Biochemist: The target is an SCO family protein from the Telluria group: MERRLMLSVLGGAALGATERLQAAVVRKQQAHPYFPDSVLQDHSGKSVRFYTDLLKGKVVVINMMYTVCTRICPTNIARLREVQAQLGKRSGQDVHLYSLTLRPDIDSPEALAAYARQFDTAPGWSFLTGDPQEMDVIRRRLGFYDADPVADADIANHTGALRLGNVDRDRWLMMPNRTVATQVVKAIDNLM

The starting nanobody, numbered sequentially along its chain, is: DVQLVESGGGLVQPGGSLRLSCAASGFTSSIDSMGWFRQAPGKEREFIGAIILIGGFTYYAVSEKGRFTISRDNSKNTLYLQMNSLRPEDTAVYYCAADIISSDDSDPANEWAYWGQGTLVTVSS

Structure prediction before any mutation:
Amino acid sequence: MERRLMLSVLGGAALGATERLQAAVVRKQQAHPYFPDSVLQDHSGKSVRFYTDLLKGKVVVINMMYTVCTRICPTNIARLREVQAQLGKRSGQDVHLYSLTLRPDIDSPEALAAYARQFDTAPGWSFLTGDPQEMDVIRRRLGFYDADPVADADIANHTGALRLGNVDRDRWLMMPNRTVATQVVKAIDNLM
Amino acid sequence: DVQLVESGGGLVQPGGSLRLSCAASGFTSSIDSMGWFRQAPGKEREFIGAIILIGGFTYYAVSEKGRFTISRDNSKNTLYLQMNSLRPEDTAVYYCAADIISSDDSDPANEWAYWGQGTLVTVSS
Repeated sequence: MERRLMLSVLGGAALGATERLQAAVVRKQQAHPYFPDSVLQDHSGKSVRFYTDLLKGKVVVINMMYTVCTRICPTNIARLREVQAQLGKRSGQDVHLYSLTLRPDIDSPEALAAYARQFDTAPGWSFLTGDPQEMDVIRRRLGFYDADPVADADIANHTGALRLGNVDRDRWLMMPNRTVATQVVKAIDNLM
Repeated sequence: DVQLVESGGGLVQPGGSLRLSCAASGFTSSIDSMGWFRQAPGKEREFIGAIILIGGFTYYAVSEKGRFTISRDNSKNTLYLQMNSLRPEDTAVYYCAADIISSDDSDPANEWAYWGQGTLVTVSS
């Protein structure tokens, strides 16, 4: 650790064991030991915390997309719209749908709102953007990840799957985004 | 054999309108989506928009400014692109693309499976 970094971390190299213990205690008080609690923005421009507001106490269906994805993402969103239609009033009540952008550098809340309107989305489905580095961590923690760094860097490789979870029961599964809506709803019901 | 044939390109003055057609034939599976792309000289191919069979949604590139309208005649397997208020920067080769419903993970997930030969649109006085 360089002297400048030690000064900023330690108030200089004088940071004692008490201050390092306090930093460790702060890290142990994270909202969840696995999922980050990053602040994201939804397509209405509202700030939300990833774990606290979107995951905690919820049953979730999550996919990855980006608005300039020309073939697979629009079809995936259309299939999720069928899932939302079959959920009916349960959408936004029992089950929450999230679409996270793979291109937060270009997908503003306004771009995501315009995208969502093209698919006649209903309440209970949020499109989310945020800091690129934090979005990248979230993607990997949800399981949208490849061990090969070259394959992982190709964002198209992360658009093909749905992540389903009952967060408080720690029951998760991954399924193809192309799965027919009836089967997705059955999988959701099995997670309840 | 699978074919996509574009037609309706040509020379048009700035401010004019043009309607492109894309006839699809030879498909043995249900078409999942049909779309329009263009490629201007010296530029990369650019997505315009598509019709997605699931839900019947028409989707446009976020950069699209509302001058173009996509429609489809399912009984004829024909895709249309209505272009209004044309500008010189709209000069390009316009391509039709199509894809089919597939459950095979070996298909390229982000590539459109079928392409037409293109039709040239020139916007010039």

Structural biologist: All structures and effects here come from computed predictions of the interface, not from measurements.

Biochemist: Binder I54 rests against target A78, R79 and E82. In CDR3, S102 grazes target R178, A109 grazes R71 and I72, and N110 grazes C69 and R71. Would the I54G/S102W/A109K/N110V variant bind more weakly or more strongly than the start, our reference?

Structural biologist: Far more weakly, the predictions say, with no reliable pose. Glycine removes a packing side chain, which may contribute, but these mutations cannot be separated.

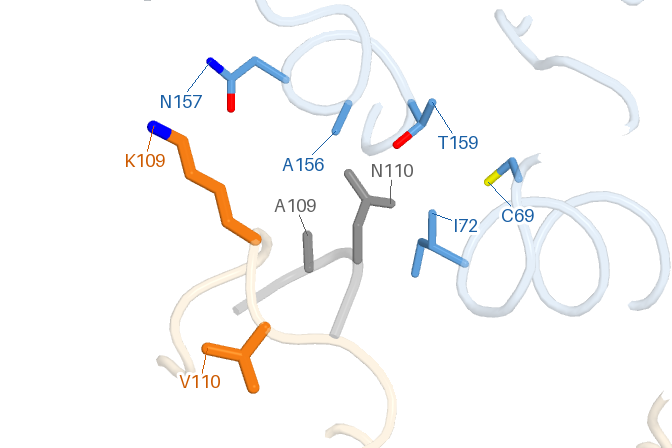
N110V and A109K laid onto the earlier pose, with old side chains gray, new ones orange, and target residues including C69, I72 and A156 blue. In every panel, a dashed line is a polar contact in that particular model; only those that persist from model to model count as bonds in the text.

Biochemist: Binder I52 contacts target P74 and F119, and D99 forms a salt bridge with target R71. How would I52W/D99E fare?

Structural biologist: Likely far worse, and its placement is uncertain. Tryptophan may be too bulky, or the longer glutamate may misplace the charge.

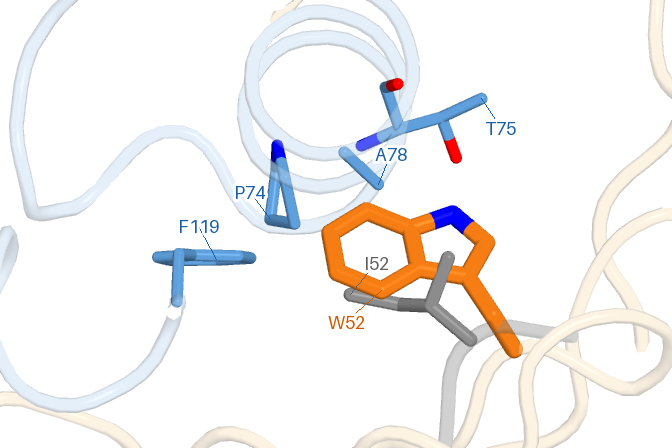
I52W on the earlier pose, beside target P74, T75, A78 and F119.

Biochemist: What does I54A alone do to affinity, shortening the CDR2 side chain that meets target A78, R79 and E82?

Structural biologist: It lowers predicted affinity, and no dependable pose emerges. Alanine probably cannot cover this helix as isoleucine does. Even charged residues such as arginine and glutamate have carbon stems that a hydrophobic side chain can lie against.

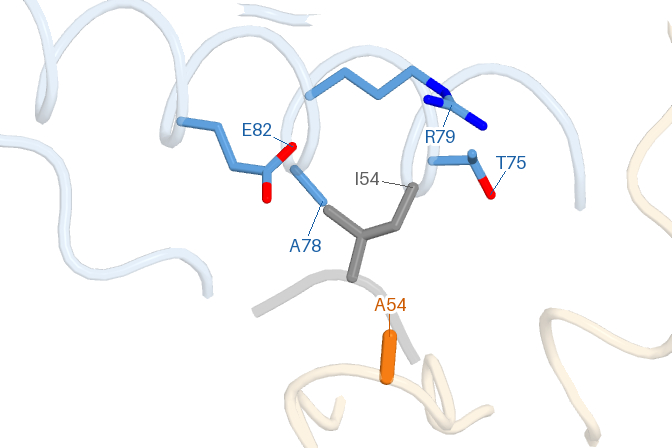
I54A on the earlier pose, beside target A78, R79 and E82.

Biochemist: Does I52T, at the CDR2 position touching target P74 and F119, strengthen or weaken the complex?

Structural biologist: It strengthens the modelled complex and becomes the reference. Binder T52 keeps target P74 and trades F119 for A78. Binder D32 gains a salt bridge to target R79, and P108 a backbone hydrogen bond to target R71, while binder I54 and V62 lose target A78 and T67, respectively. Threonine is branched like isoleucine but smaller, which may let the binder settle differently.

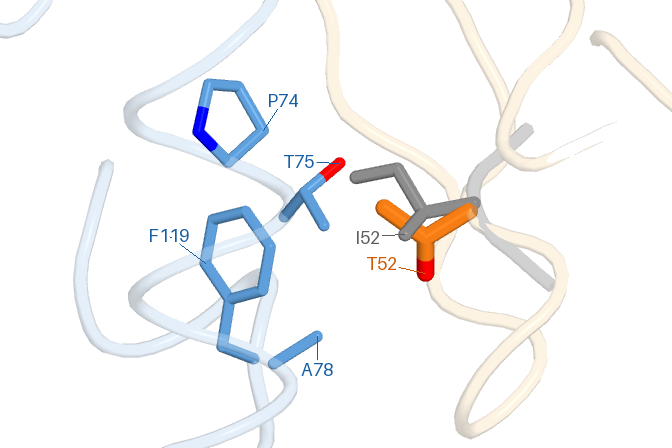
I52T with target P74, T75, A78 and F119.

Biochemist: In CDR3, the backbone of E111 hydrogen-bonds to target R71. Would E111N bind more weakly or more strongly than the reference?

Structural biologist: Much weaker binding is predicted, without a trustworthy pose. A backbone bond alone doesn't explain that. Perhaps glutamate's negative charge helps near the arginine, or its side chain supports the loop.

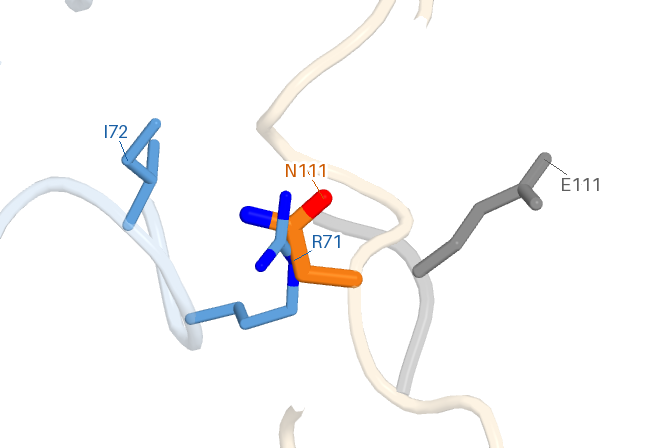
E111N on the earlier pose, beside target R71 and I72.

Biochemist: Binder T52 meets target P74 and A78, D107 skims target R71, N110 hydrogen-bonds to the backbone of target T70, and E111 makes its backbone bond to target R71. How would a binder carrying T52A/D107R/N110E/E111D fare?

Structural biologist: Likely far worse than the reference, with no clear binding arrangement. Lost CDR2 packing and a disturbed CDR3 are both plausible, but no single mutation can be blamed.

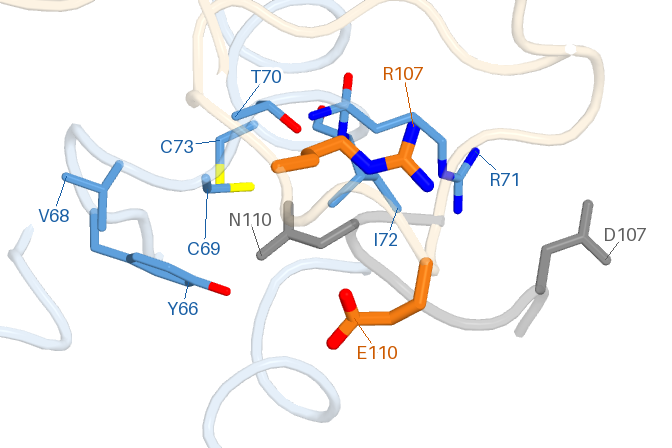
N110E and D107R on the earlier pose, near target C69, T70 and R71.

Biochemist: The backbone of binder S103 hydrogen-bonds to target R178, while its neighbour D104 has no lasting contact. What does S103T/D104M do to affinity?

Structural biologist: It is expected to lower it. Neither new residue holds a contact with the target, and binder Y59 loses its packing against target Q118. The missing bond and a shift in seating may account for the decline.

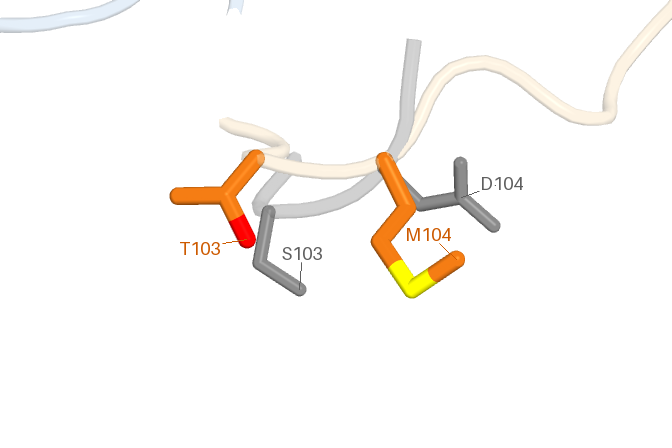
S103T/D104M with the old binder laid onto the new pose and no target residue near enough to draw.

Biochemist: Binder Y59 lies against target P74, Q118 and F119 and hydrogen-bonds to the T70 backbone. Binder W112 covers target T70 and R71, also bonding to T70. Does Y59Q/W112Q strengthen or weaken the complex?

Structural biologist: It greatly weakens the predicted complex, leaving the pose unresolved. Glutamine can form hydrogen bonds but probably cannot replace the broad packing surface of these rings. Either loss could dominate.

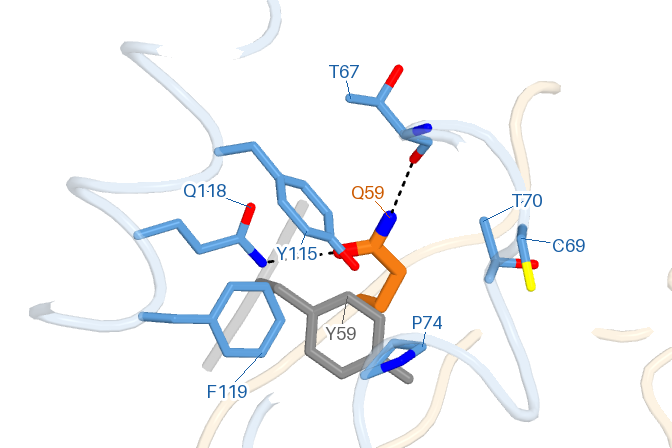
Y59Q with target T70, P74, Q118 and F119.

Biochemist: Y59I/I101S/S102D/S106E replaces that same tyrosine along with CDR3 residues, of which only S102 brushes the target, at R178. Would it bind more weakly or more strongly?

Structural biologist: More strongly, by prediction, so it becomes the reference. Binder I59 packs against target Q118 and F119 without tyrosine's hydrogen bond. Binder S101 and E106 lightly touch target R178 and N157, respectively, and D102 has no consistent partner. Binder I54 regains target A78, and N110 gains hydrogen bonds to target T70 and the V68 backbone. Hydrophobic packing may suffice at position 59, though the gain belongs to the whole set.

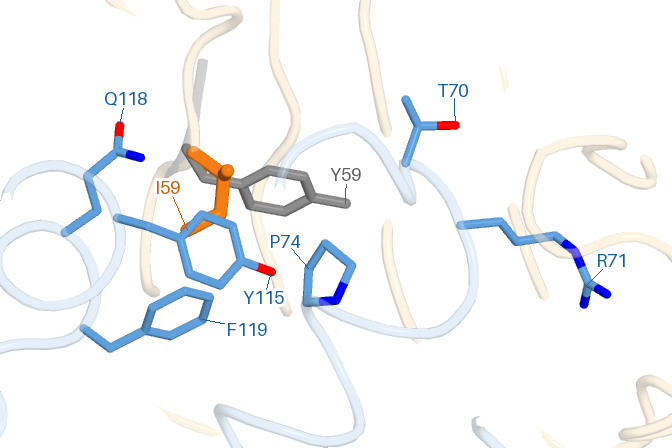
Y59I with target P74, Y115, Q118 and F119.

Biochemist: Binder F57 sits against target A78, R81 and F119. In CDR3, D104 grazes target R71, to which P108 and E111 make backbone hydrogen bonds. How would F57H/D104Q/P108G/E111Q fare?

Structural biologist: Likely far worse, with no convincing pose. Histidine is more polar than phenylalanine, glycine loosens loops, and negative charge disappears near target R71. Any of these could contribute.

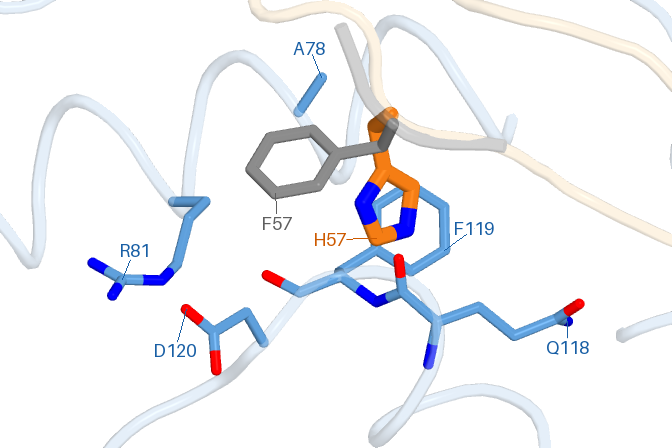
F57H on the earlier pose, beside target A78, R81 and F119.

Biochemist: Binder E111 still bonds to target R71 through its backbone. What does E111N do to affinity in this reference?

Structural biologist: It again lowers predicted affinity sharply, and the binder cannot be placed reliably. The same result in both backgrounds suggests that glutamate's charge or reach matters.

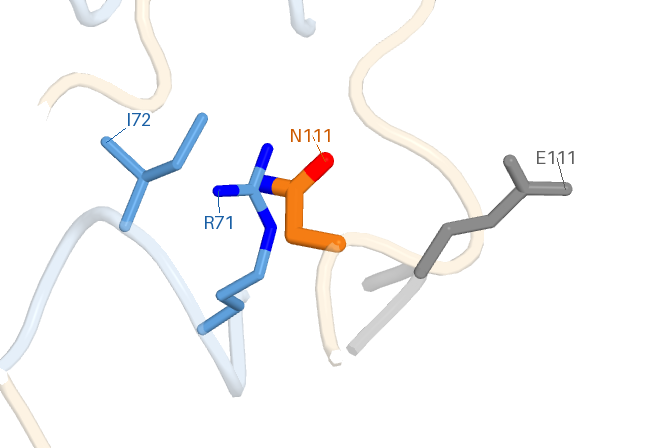
E111N overlaid on the earlier pose, with target R71 and I72.

Biochemist: F57H/D99Q/E106T/E111Y changes the binder's ring against target A78, R81 and F119, its salt bridge to R71, its light touch on N157 and a backbone partner of R71. Does it strengthen or weaken the complex?

Structural biologist: It weakens the computed complex severely, and no pose is credible. Stripping acidic residues from around target R71 is a possible cause, though the ring change is mixed in.

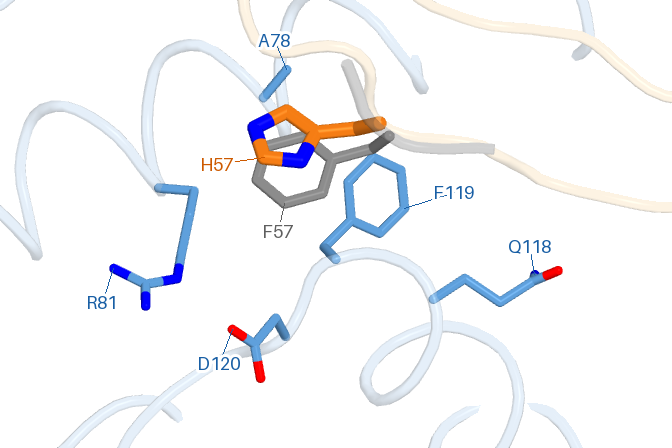
F57H overlaid on the earlier pose, with target A78, R81 and F119.

Biochemist: Binder T52 contacts target P74 and A78, and D107 now makes a backbone hydrogen bond to target R71. Would T52I/D107R bind more weakly or more strongly?

Structural biologist: Stronger binding is predicted, making this the reference. The restored I52 packs against target P74 and T75. Binder V62 regains target T67, and A109 gains a backbone bond to target R71, while binder D32 loses its packing on target T75, and N110 its bond to target V68. Binder R107 puts a positive charge near target R71, which should repel, so the contacts don't fully explain the gain. Since threonine was favoured earlier, the preference at position 52 may depend on context, or D107R may help indirectly.

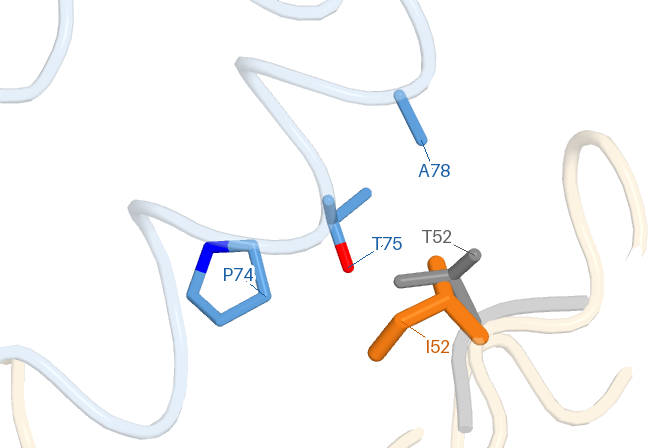
T52I with target P74, T75 and A78.

Biochemist: How would the binder fare with F57N alone, replacing the CDR2 ring that meets target A78, R81 and F119?

Structural biologist: Likely far worse than the reference, without a settled pose. Small, polar asparagine probably cannot cover the nonpolar surface those residues offer.

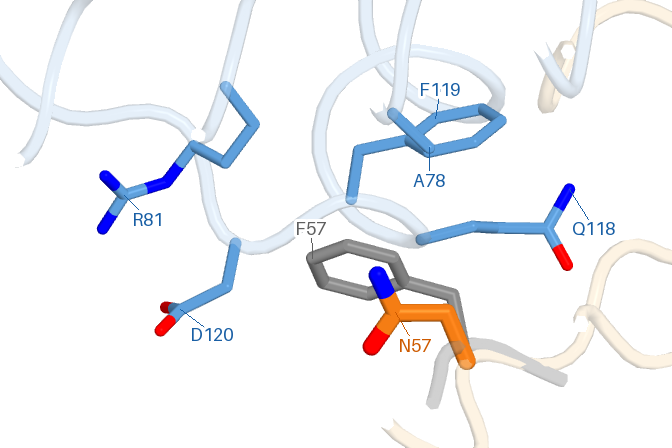
F57N on the earlier pose, beside target A78, R81 and F119.

Biochemist: Does F57W, replacing the same ring on that patch, strengthen or weaken the complex?

Structural biologist: Neither, in the predictions, so the reference keeps F57. Tryptophan retains target A78, R81 and F119 and also reaches D120. Phenylalanine apparently covers the useful surface already.

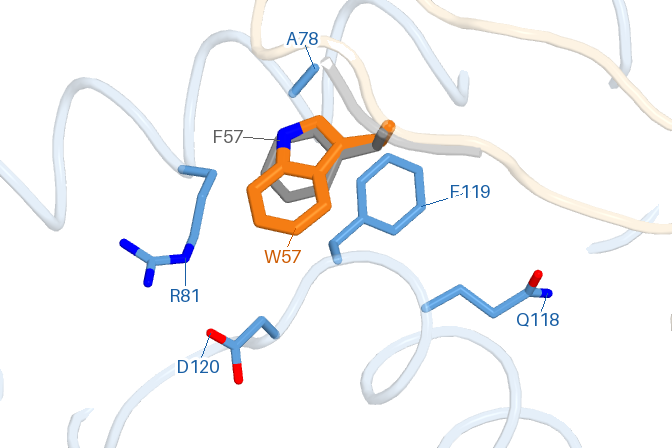
F57W with target A78, R81, F119 and D120.

Biochemist: Which design is best overall?

Structural biologist: The one carrying Y59I/I101S/S102D/S106E/D107R, with position 52 back to isoleucine. It is predicted to bind far better than the start, with a confidently modelled interface: DVQLVESGGGLVQPGGSLRLSCAASGFTSSIDSMGWFRQAPGKEREFIGAIILIGGFTIYAVSEKGRFTISRDNSKNTLYLQMNSLRPEDTAVYYCAADISDSDDERPANEWAYWGQGTLVTVSS

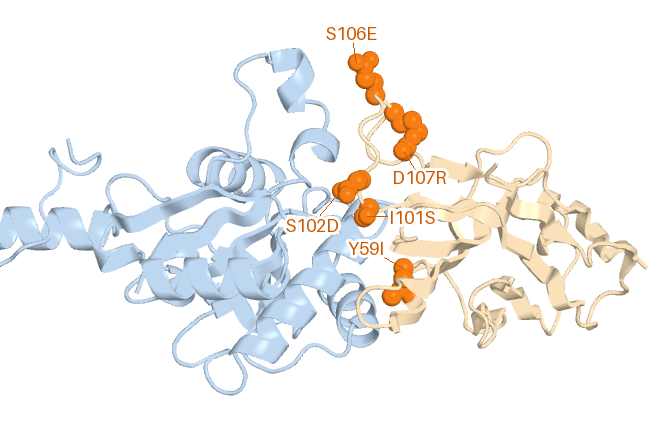
The whole final complex, with the target pale blue, the binder pale orange and side chains that differ from the start as orange spheres.

Biochemist: What does this target want from a binder?

Structural biologist: The predictions favour a hydrophobic CDR2 against the target's helices. Binder position 52 suits a modest branched residue, isoleucine or threonine, on target P74. Position 54 prefers isoleucine to alanine across target A78, R79 and E82. Position 57 suits phenylalanine or tryptophan against target A78, R81 and F119, and position 59 accepts isoleucine or tyrosine against target Q118 and F119. The framework adds F47 on target T70, V62 on target T67 and A111, and a backbone bond from Y60 to target Q118, though none of these is varied.

They also favour a CDR3 gathered around target T70 and R71, with acidic D99 forming the salt bridge, aromatic W112 packing, and A109, N110 and E111 supplying hydrogen bonds. Glutamate at 111 is worth keeping even though its bond uses the backbone.

The clearest things to avoid in the binder are I54A, F57N and E111N, each unfavourable alone. Tryptophan or alanine at 52 and replacements of D99 or W112 also look risky, but that evidence comes only from combined mutations.